Engineer: The target is an HTH asnC-type domain-containing protein from Rhodobacterales: MDSFQTKLTHLLRENSRASISDLAQELGSSRKKVKETIDRLVDRKIIKRFTVELSEETEFTPQPFCAVFNIRLVTPNCKQLFADIQKHENILGAWSVSSSETDMLVLVEAKAVEDIEKVRNSIARHPLIQTMYTNTILTTWRDPRSTI

The starting minibinder is: SREVKEAALRRVERAIDALDSRIPDSGAPAQLVLLQAIQDARRAGNEELAAEFESLLQEVVERSRHLPGNPGEAERIKALLREVGELVRRQ

A model of the two together, with the target as the first chain:
Amino acid sequence: MDSFQTKLTHLLRENSRASISDLAQELGSSRKKVKETIDRLVDRKIIKRFTVELSEETEFTPQPFCAVFNIRLVTPNCKQLFADIQKHENILGAWSVSSSETDMLVLVEAKAVEDIEKVRNSIARHPLIQTMYTNTILTTWRDPRSTI
Amino acid sequence: SREVKEAALRRVERAIDALDSRIPDSGAPAQLVLLQAIQDARRAGNEELAAEFESLLQEVVERSRHLPGNPGEAERIKALLREVGELVRRQ
């Protein structure tokens, strides 16, 4: 993306309801150029969708239970493990890590403890798992989804 | 409700059983039981019960720091989980 497109997409990431007129003024450009650029970015699927971010502190977002699975693999084929588990919608994040004892970290979230247990047990049955243990998240001091 | 109560008691039993396994994460189910119990108590509007569960959670967390190689701490966590069960049954 060129500099104009980068600035335009940055402004839209900050406020997806920004008007064409406001965007044009901010970018020092014409409304026509802004509109055509947005339309082209959407058509090329560079802009996939417009969305909103809700506060985690509202009544609309009940506090979920969270855990991190620490996984040691029999062989370090993290790609194969993730391919086989990625269908679990409870997985919010998964990382290959540099450690002498851990090959992957998997962050999960659920509305009920039983669903954390079900995901854990489903993953633990995988033949690549050598060892697996759970860190219960007691407090989330900052949630990466709510800040960027 | 009776369904919430029965689920909580089942979680307590599973958490006690997990502590017998002597694996590194054997305390994690106890922590999850108490987090769920706190949320359930608050949803029922029972802030006094939620505070009791919060106090028990703090003690479970502290003892869990010493679990690997320390069966005395596992037994103390089981006792705390039995207190959780008793509090749940009284509801």

Analyst: All structures and effects on binding here are computed, not measured.

Engineer: What does A28→S do, in the binder's second helix?

Analyst: It gives a predicted loss. Alanine rests against target T134 and hydrogen-bonds through its backbone to T136. Serine keeps these contacts and adds hydrogen bonds to both threonines, so the contacts don't explain the loss. Its hydroxyl may fit poorly here.

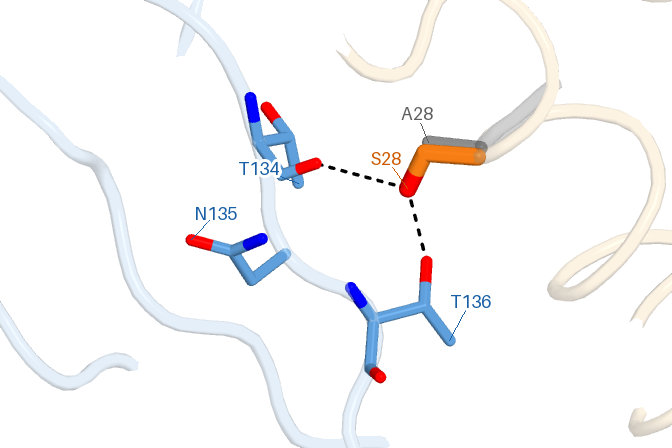
A28→S beside target T134, N135 and T136, with the old side chain gray, the new one orange and target residues blue. Here and below, any dashes link polar atoms that lie close in one sampled model; the text counts only contacts that most of the models share.

Engineer: And D25→M, in the loop before that helix?

Analyst: The modelled interface is about as good as the reference, still the starting design. Methionine gives up aspartate's salt bridge to target R120 and its contacts with Y133 and T134. Binder R22 replaces R14 as the partner of target E117 and leans against R120, which may compensate.

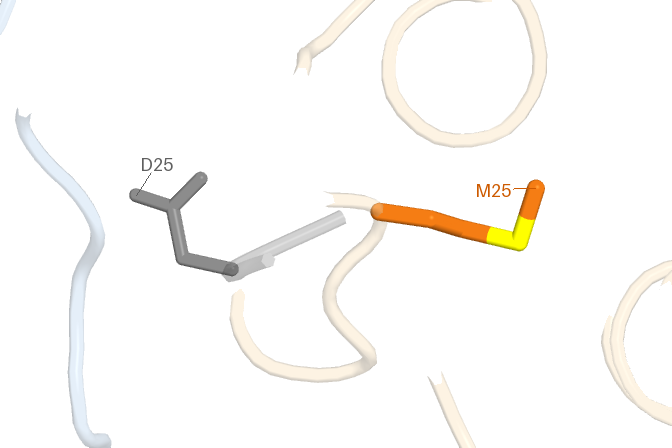
D25→M, with the old binder laid onto the new pose and no target residue close enough to draw.

Engineer: What about A28→T?

Analyst: This variant is less likely to bind, by the model. Its placement is too uncertain to read contacts from, but a branched side chain may crowd the spot where alanine meets target T134.

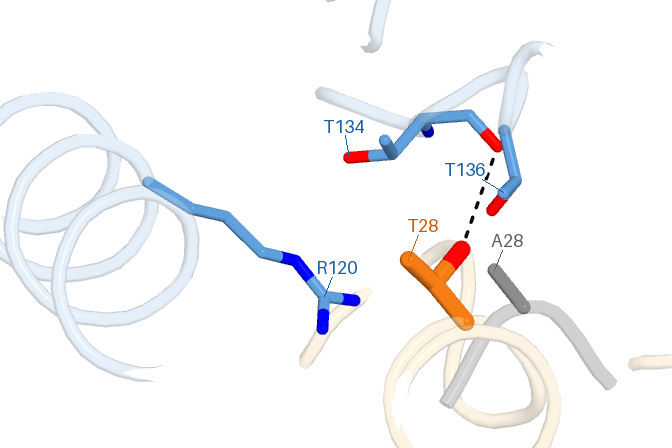
A28→T near target R120, T134 and T136.

Engineer: How does P29→T/R43→L/E83→R fare?

Analyst: The modelled interface improves, making this the reference. None of the old residues holds a lasting contact with the target. Now T29 hydrogen-bonds to target R120, while L43 and binder Q39 settle against target P62, a nonpolar ring that suits leucine. R83, in the fourth helix, stays off the interface. No single mutation can take the credit.

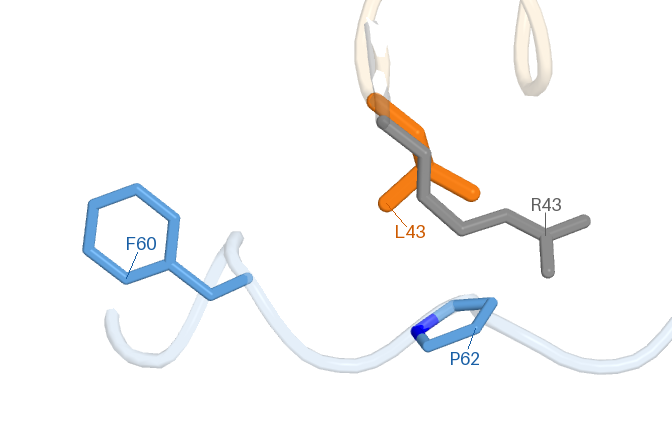
R43→L beside target F60 and P62.

Engineer: Q31→H/L35→I, both in the second helix?

Analyst: That brings a large predicted loss. The positions keep their respective target partners, T136 and F65, and both now reach L138. But binder Q36 loses its hydrogen bond to the backbone of target V113, and binder Q39 leaves F65. The new shapes may unsettle the helix, though either mutation could be responsible.

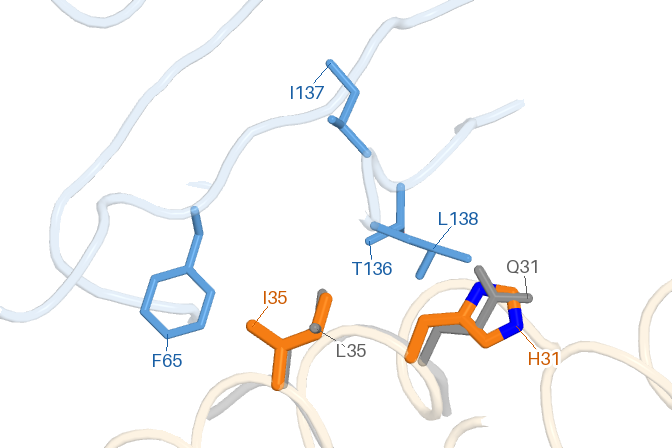
Q31→H/L35→I with target F65, T136, I137 and L138.

Engineer: What happens with R14→K in the first helix?

Analyst: There is essentially no predicted change, and the reference stays. Lysine preserves arginine's salt bridge to target E117, so either positive side chain seems to serve.

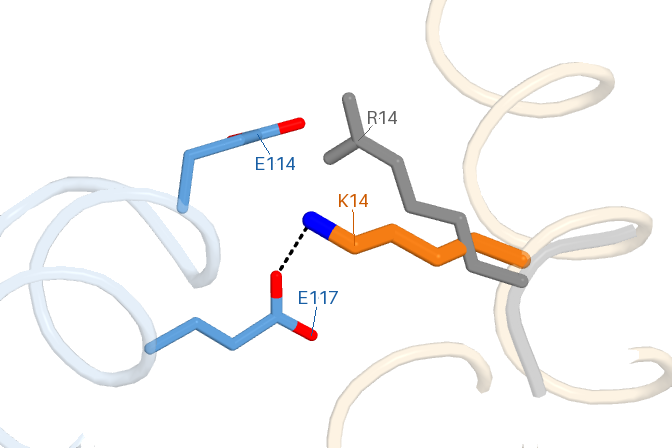
R14→K near target E114 and E117.

Engineer: And R11→E, one turn earlier?

Analyst: The modelled interface deteriorates. Arginine lies against target V113 and forms a salt bridge with E114. Glutamate loses both and puts a negative charge beside E114, probably exchanging attraction for repulsion.

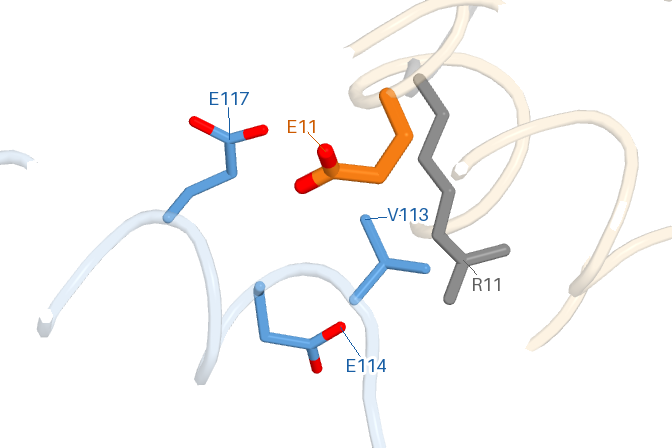
R11→E near target V113, E114 and E117.

Engineer: What about R11→H?

Analyst: By the model, it is less likely to bind. Histidine touches target E114 and hydrogen-bonds to it, but the salt bridge and V113 contact go. A shorter, mostly neutral side chain seems an incomplete substitute.

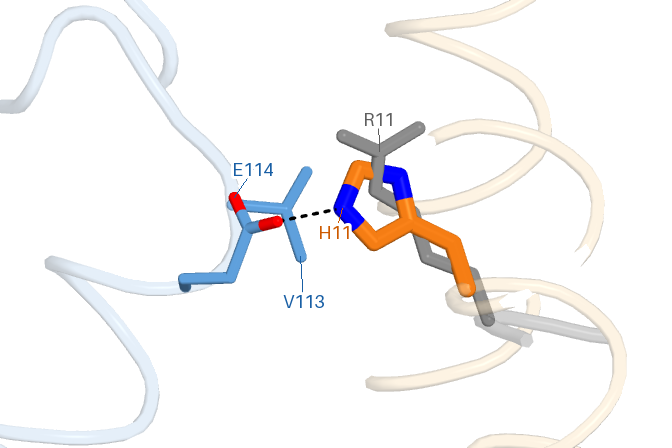
R11→H beside target V113 and E114.

Engineer: How about V12→A/Q31→E?

Analyst: The pair yields a predicted gain and becomes the reference. Position 12, in the first helix, makes no regular target contact either way. E31 keeps glutamine's contact with target T136 and adds a hydrogen bond, for which a carboxylate is a good acceptor. That may help, but neither mutation is seen alone.

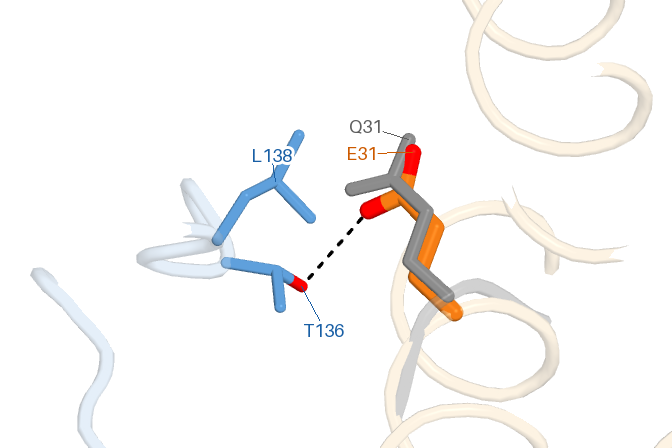
Q31→E beside target T136 and L138.

Engineer: What does R11→H/R14→L/A28→S do?

Analyst: The modelled interface holds about level, so the reference is unchanged. Both arginines' salt bridges to target E114 disappear: H11 hydrogen-bonds there instead, and L14 only grazes V113 and E114. S28 stays against T134. Since R11→H and A28→S each give a predicted loss alone, context seems to matter. New contacts from binder T29, V33 and L35 to target E117, V113 and L138, respectively, may compensate.

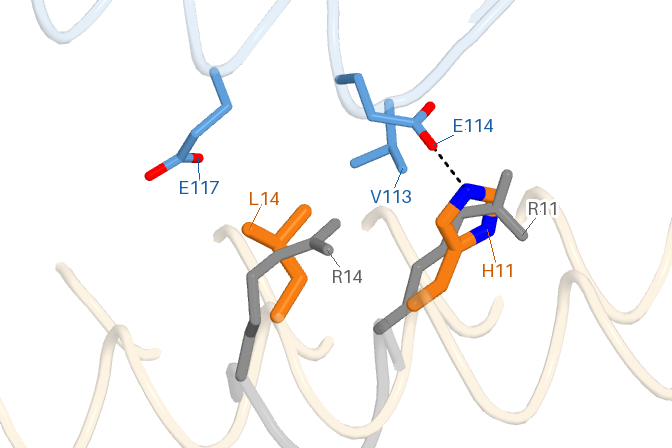
R11→H/R14→L near target V113, E114 and E117.

Engineer: And L67→V, in a binder loop?

Analyst: This variant is more likely to bind, by the model, and is carried forward. Neither side chain engages the target, so the effect is presumably indirect. Binder R22 gains a salt bridge to target E117 but also nears the like-charged R120, leaving no clear explanation in the contacts.

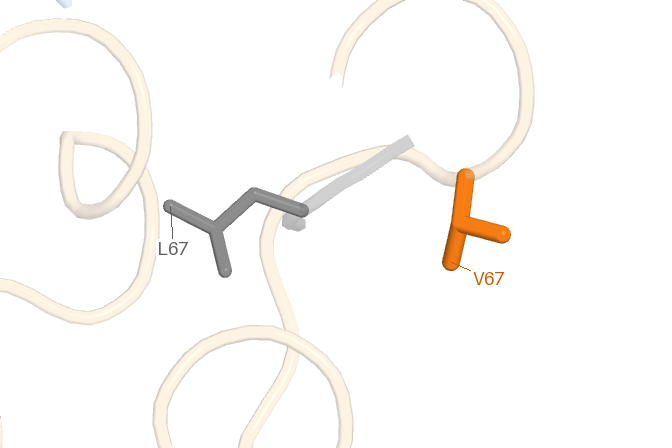
L67→V, with the old binder laid onto the new pose and no target residue near enough to show.

Engineer: What comes of Q39→R in the second helix?

Analyst: A predicted loss. Arginine keeps glutamine's contact with target F65 and its hydrogen bond to the Q63 backbone, but leaves P62. Binder A28 also loses its backbone bond to target T136. A longer, charged side chain may suit this largely nonpolar patch less well.

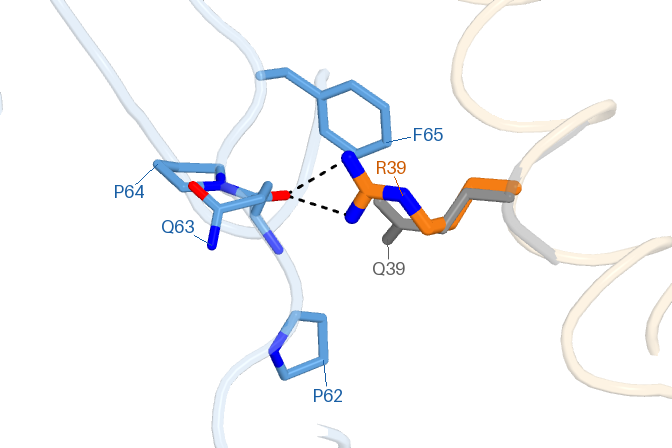
Q39→R beside target P62, Q63, P64 and F65.

Engineer: And R11→N?

Analyst: The modelled interface deteriorates sharply. The salt bridge to target E114 vanishes, and asparagine finds no lasting partner. As with the other single mutations here, losing a long, positive side chain appears costly.

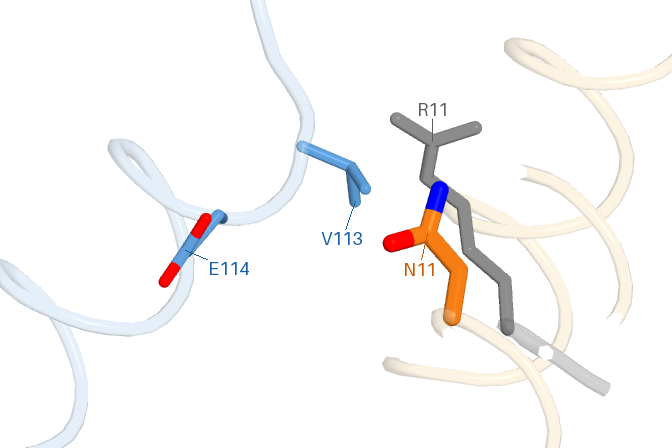
R11→N near target V113 and E114.

Engineer: How does E13→D/S21→R/L32→W come out?

Analyst: It is far less likely to bind, by the model. Positions 13 and 21, in the first helix and following loop, stay clear of the target. L32 nestles against target V113, I116 and T136. Tryptophan extends to E117, R120 and T134 too, but binder A28 loses its backbone bond to T136. Excess bulk is a plausible cause, though the other mutations may contribute.

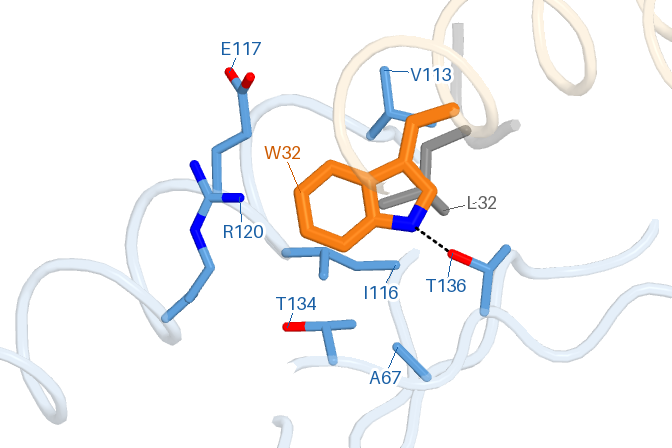
L32→W among target A67, V113, I116, E117, R120, T134 and T136.

Engineer: What about D25→A/L32→F?

Analyst: The predicted loss is large, and the binder shifts position. Alanine drops the salt bridge to target R120 and the hydrogen bonds to T134, merely brushing N121. Phenylalanine keeps leucine's partners and also reaches target F65, C66 and A67. D25→M is tolerated in an earlier reference, which casts suspicion on the ring without proving it responsible.

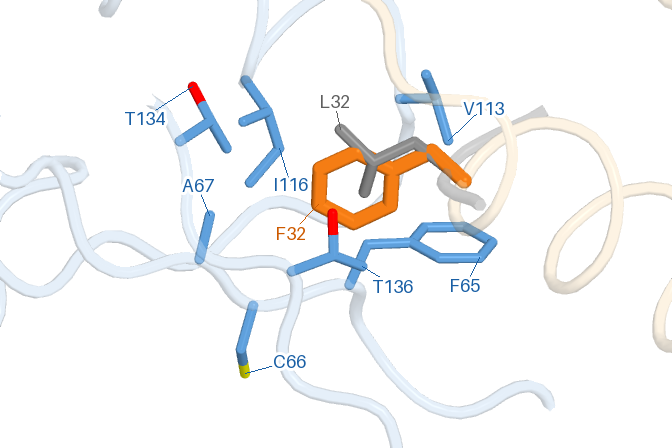
L32→F among target F65, C66, A67, V113, I116, T134 and T136.

Engineer: And A28→G?

Analyst: The modelled interface improves, giving a new reference. Glycine gives up alanine's contact with target T134 but keeps the backbone hydrogen bond to T136, while binder R14 regains its salt bridge to target E117. Together with the serine and threonine results, this suggests that a minimal residue lets the helix sit comfortably against the target's strand.

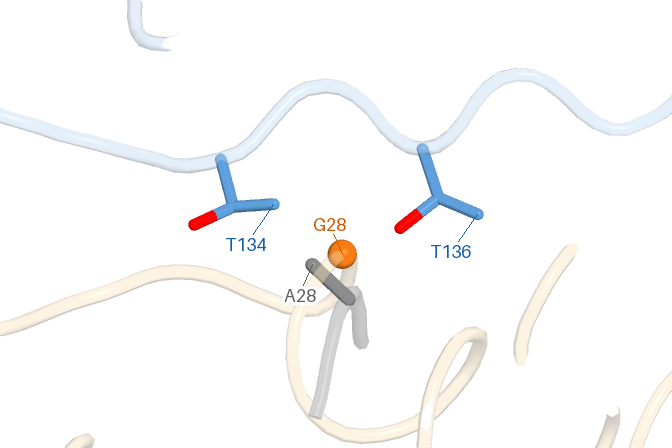
A28→G beside target T134 and T136.

Engineer: Which design is best overall?

Analyst: That one, carrying V12→A/A28→G/P29→T/Q31→E/R43→L/L67→V/E83→R. It is far more likely to bind than the start, by the model, and its predicted interface is confident.

Its sequence is: SREVKEAALRRAERAIDALDSRIPDSGGTAELVLLQAIQDARLAGNEELAAEFESLLQEVVERSRHVPGNPGEAERIKALLRRVGELVRRQ

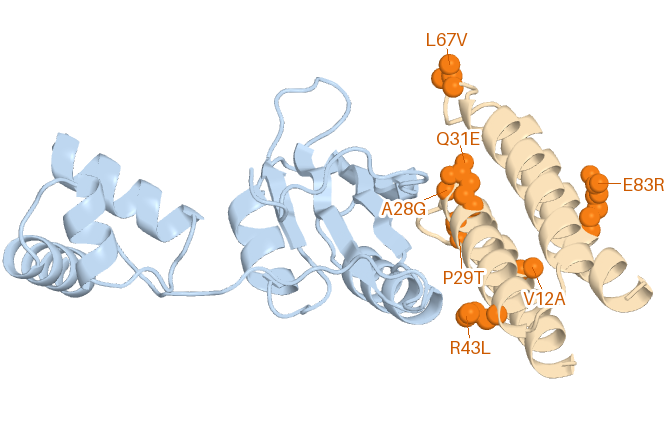
The final complex, with the target pale blue, the binder pale orange and side chains that differ from the start as orange spheres.

Engineer: So what does this target want from a binder?

Analyst: The predictions favor positive side chains facing target E114 and E117: arginine at binder position 11, and arginine or lysine at the more forgiving 14. In the following loop, I23 lies against target A124, I129, T131 and M132, and D25 pairs with R120 and T134, though that aspartate can be replaceable.

Along the second helix, they favor glycine at 28 and glutamate at 31 beside target T136, leucines at 32 and 35 against V113, I116 and F65, and Q36, Q39 and L43 along V113, F65 and P62. Support for E31 and L43 comes only from combined mutations.

They argue against acidic or short side chains at 11, larger residues at 28 and arginine at 39. With less certainty, they also disfavor aromatic rings at 32 and the H31/I35 pairing, even though these touch more of the target.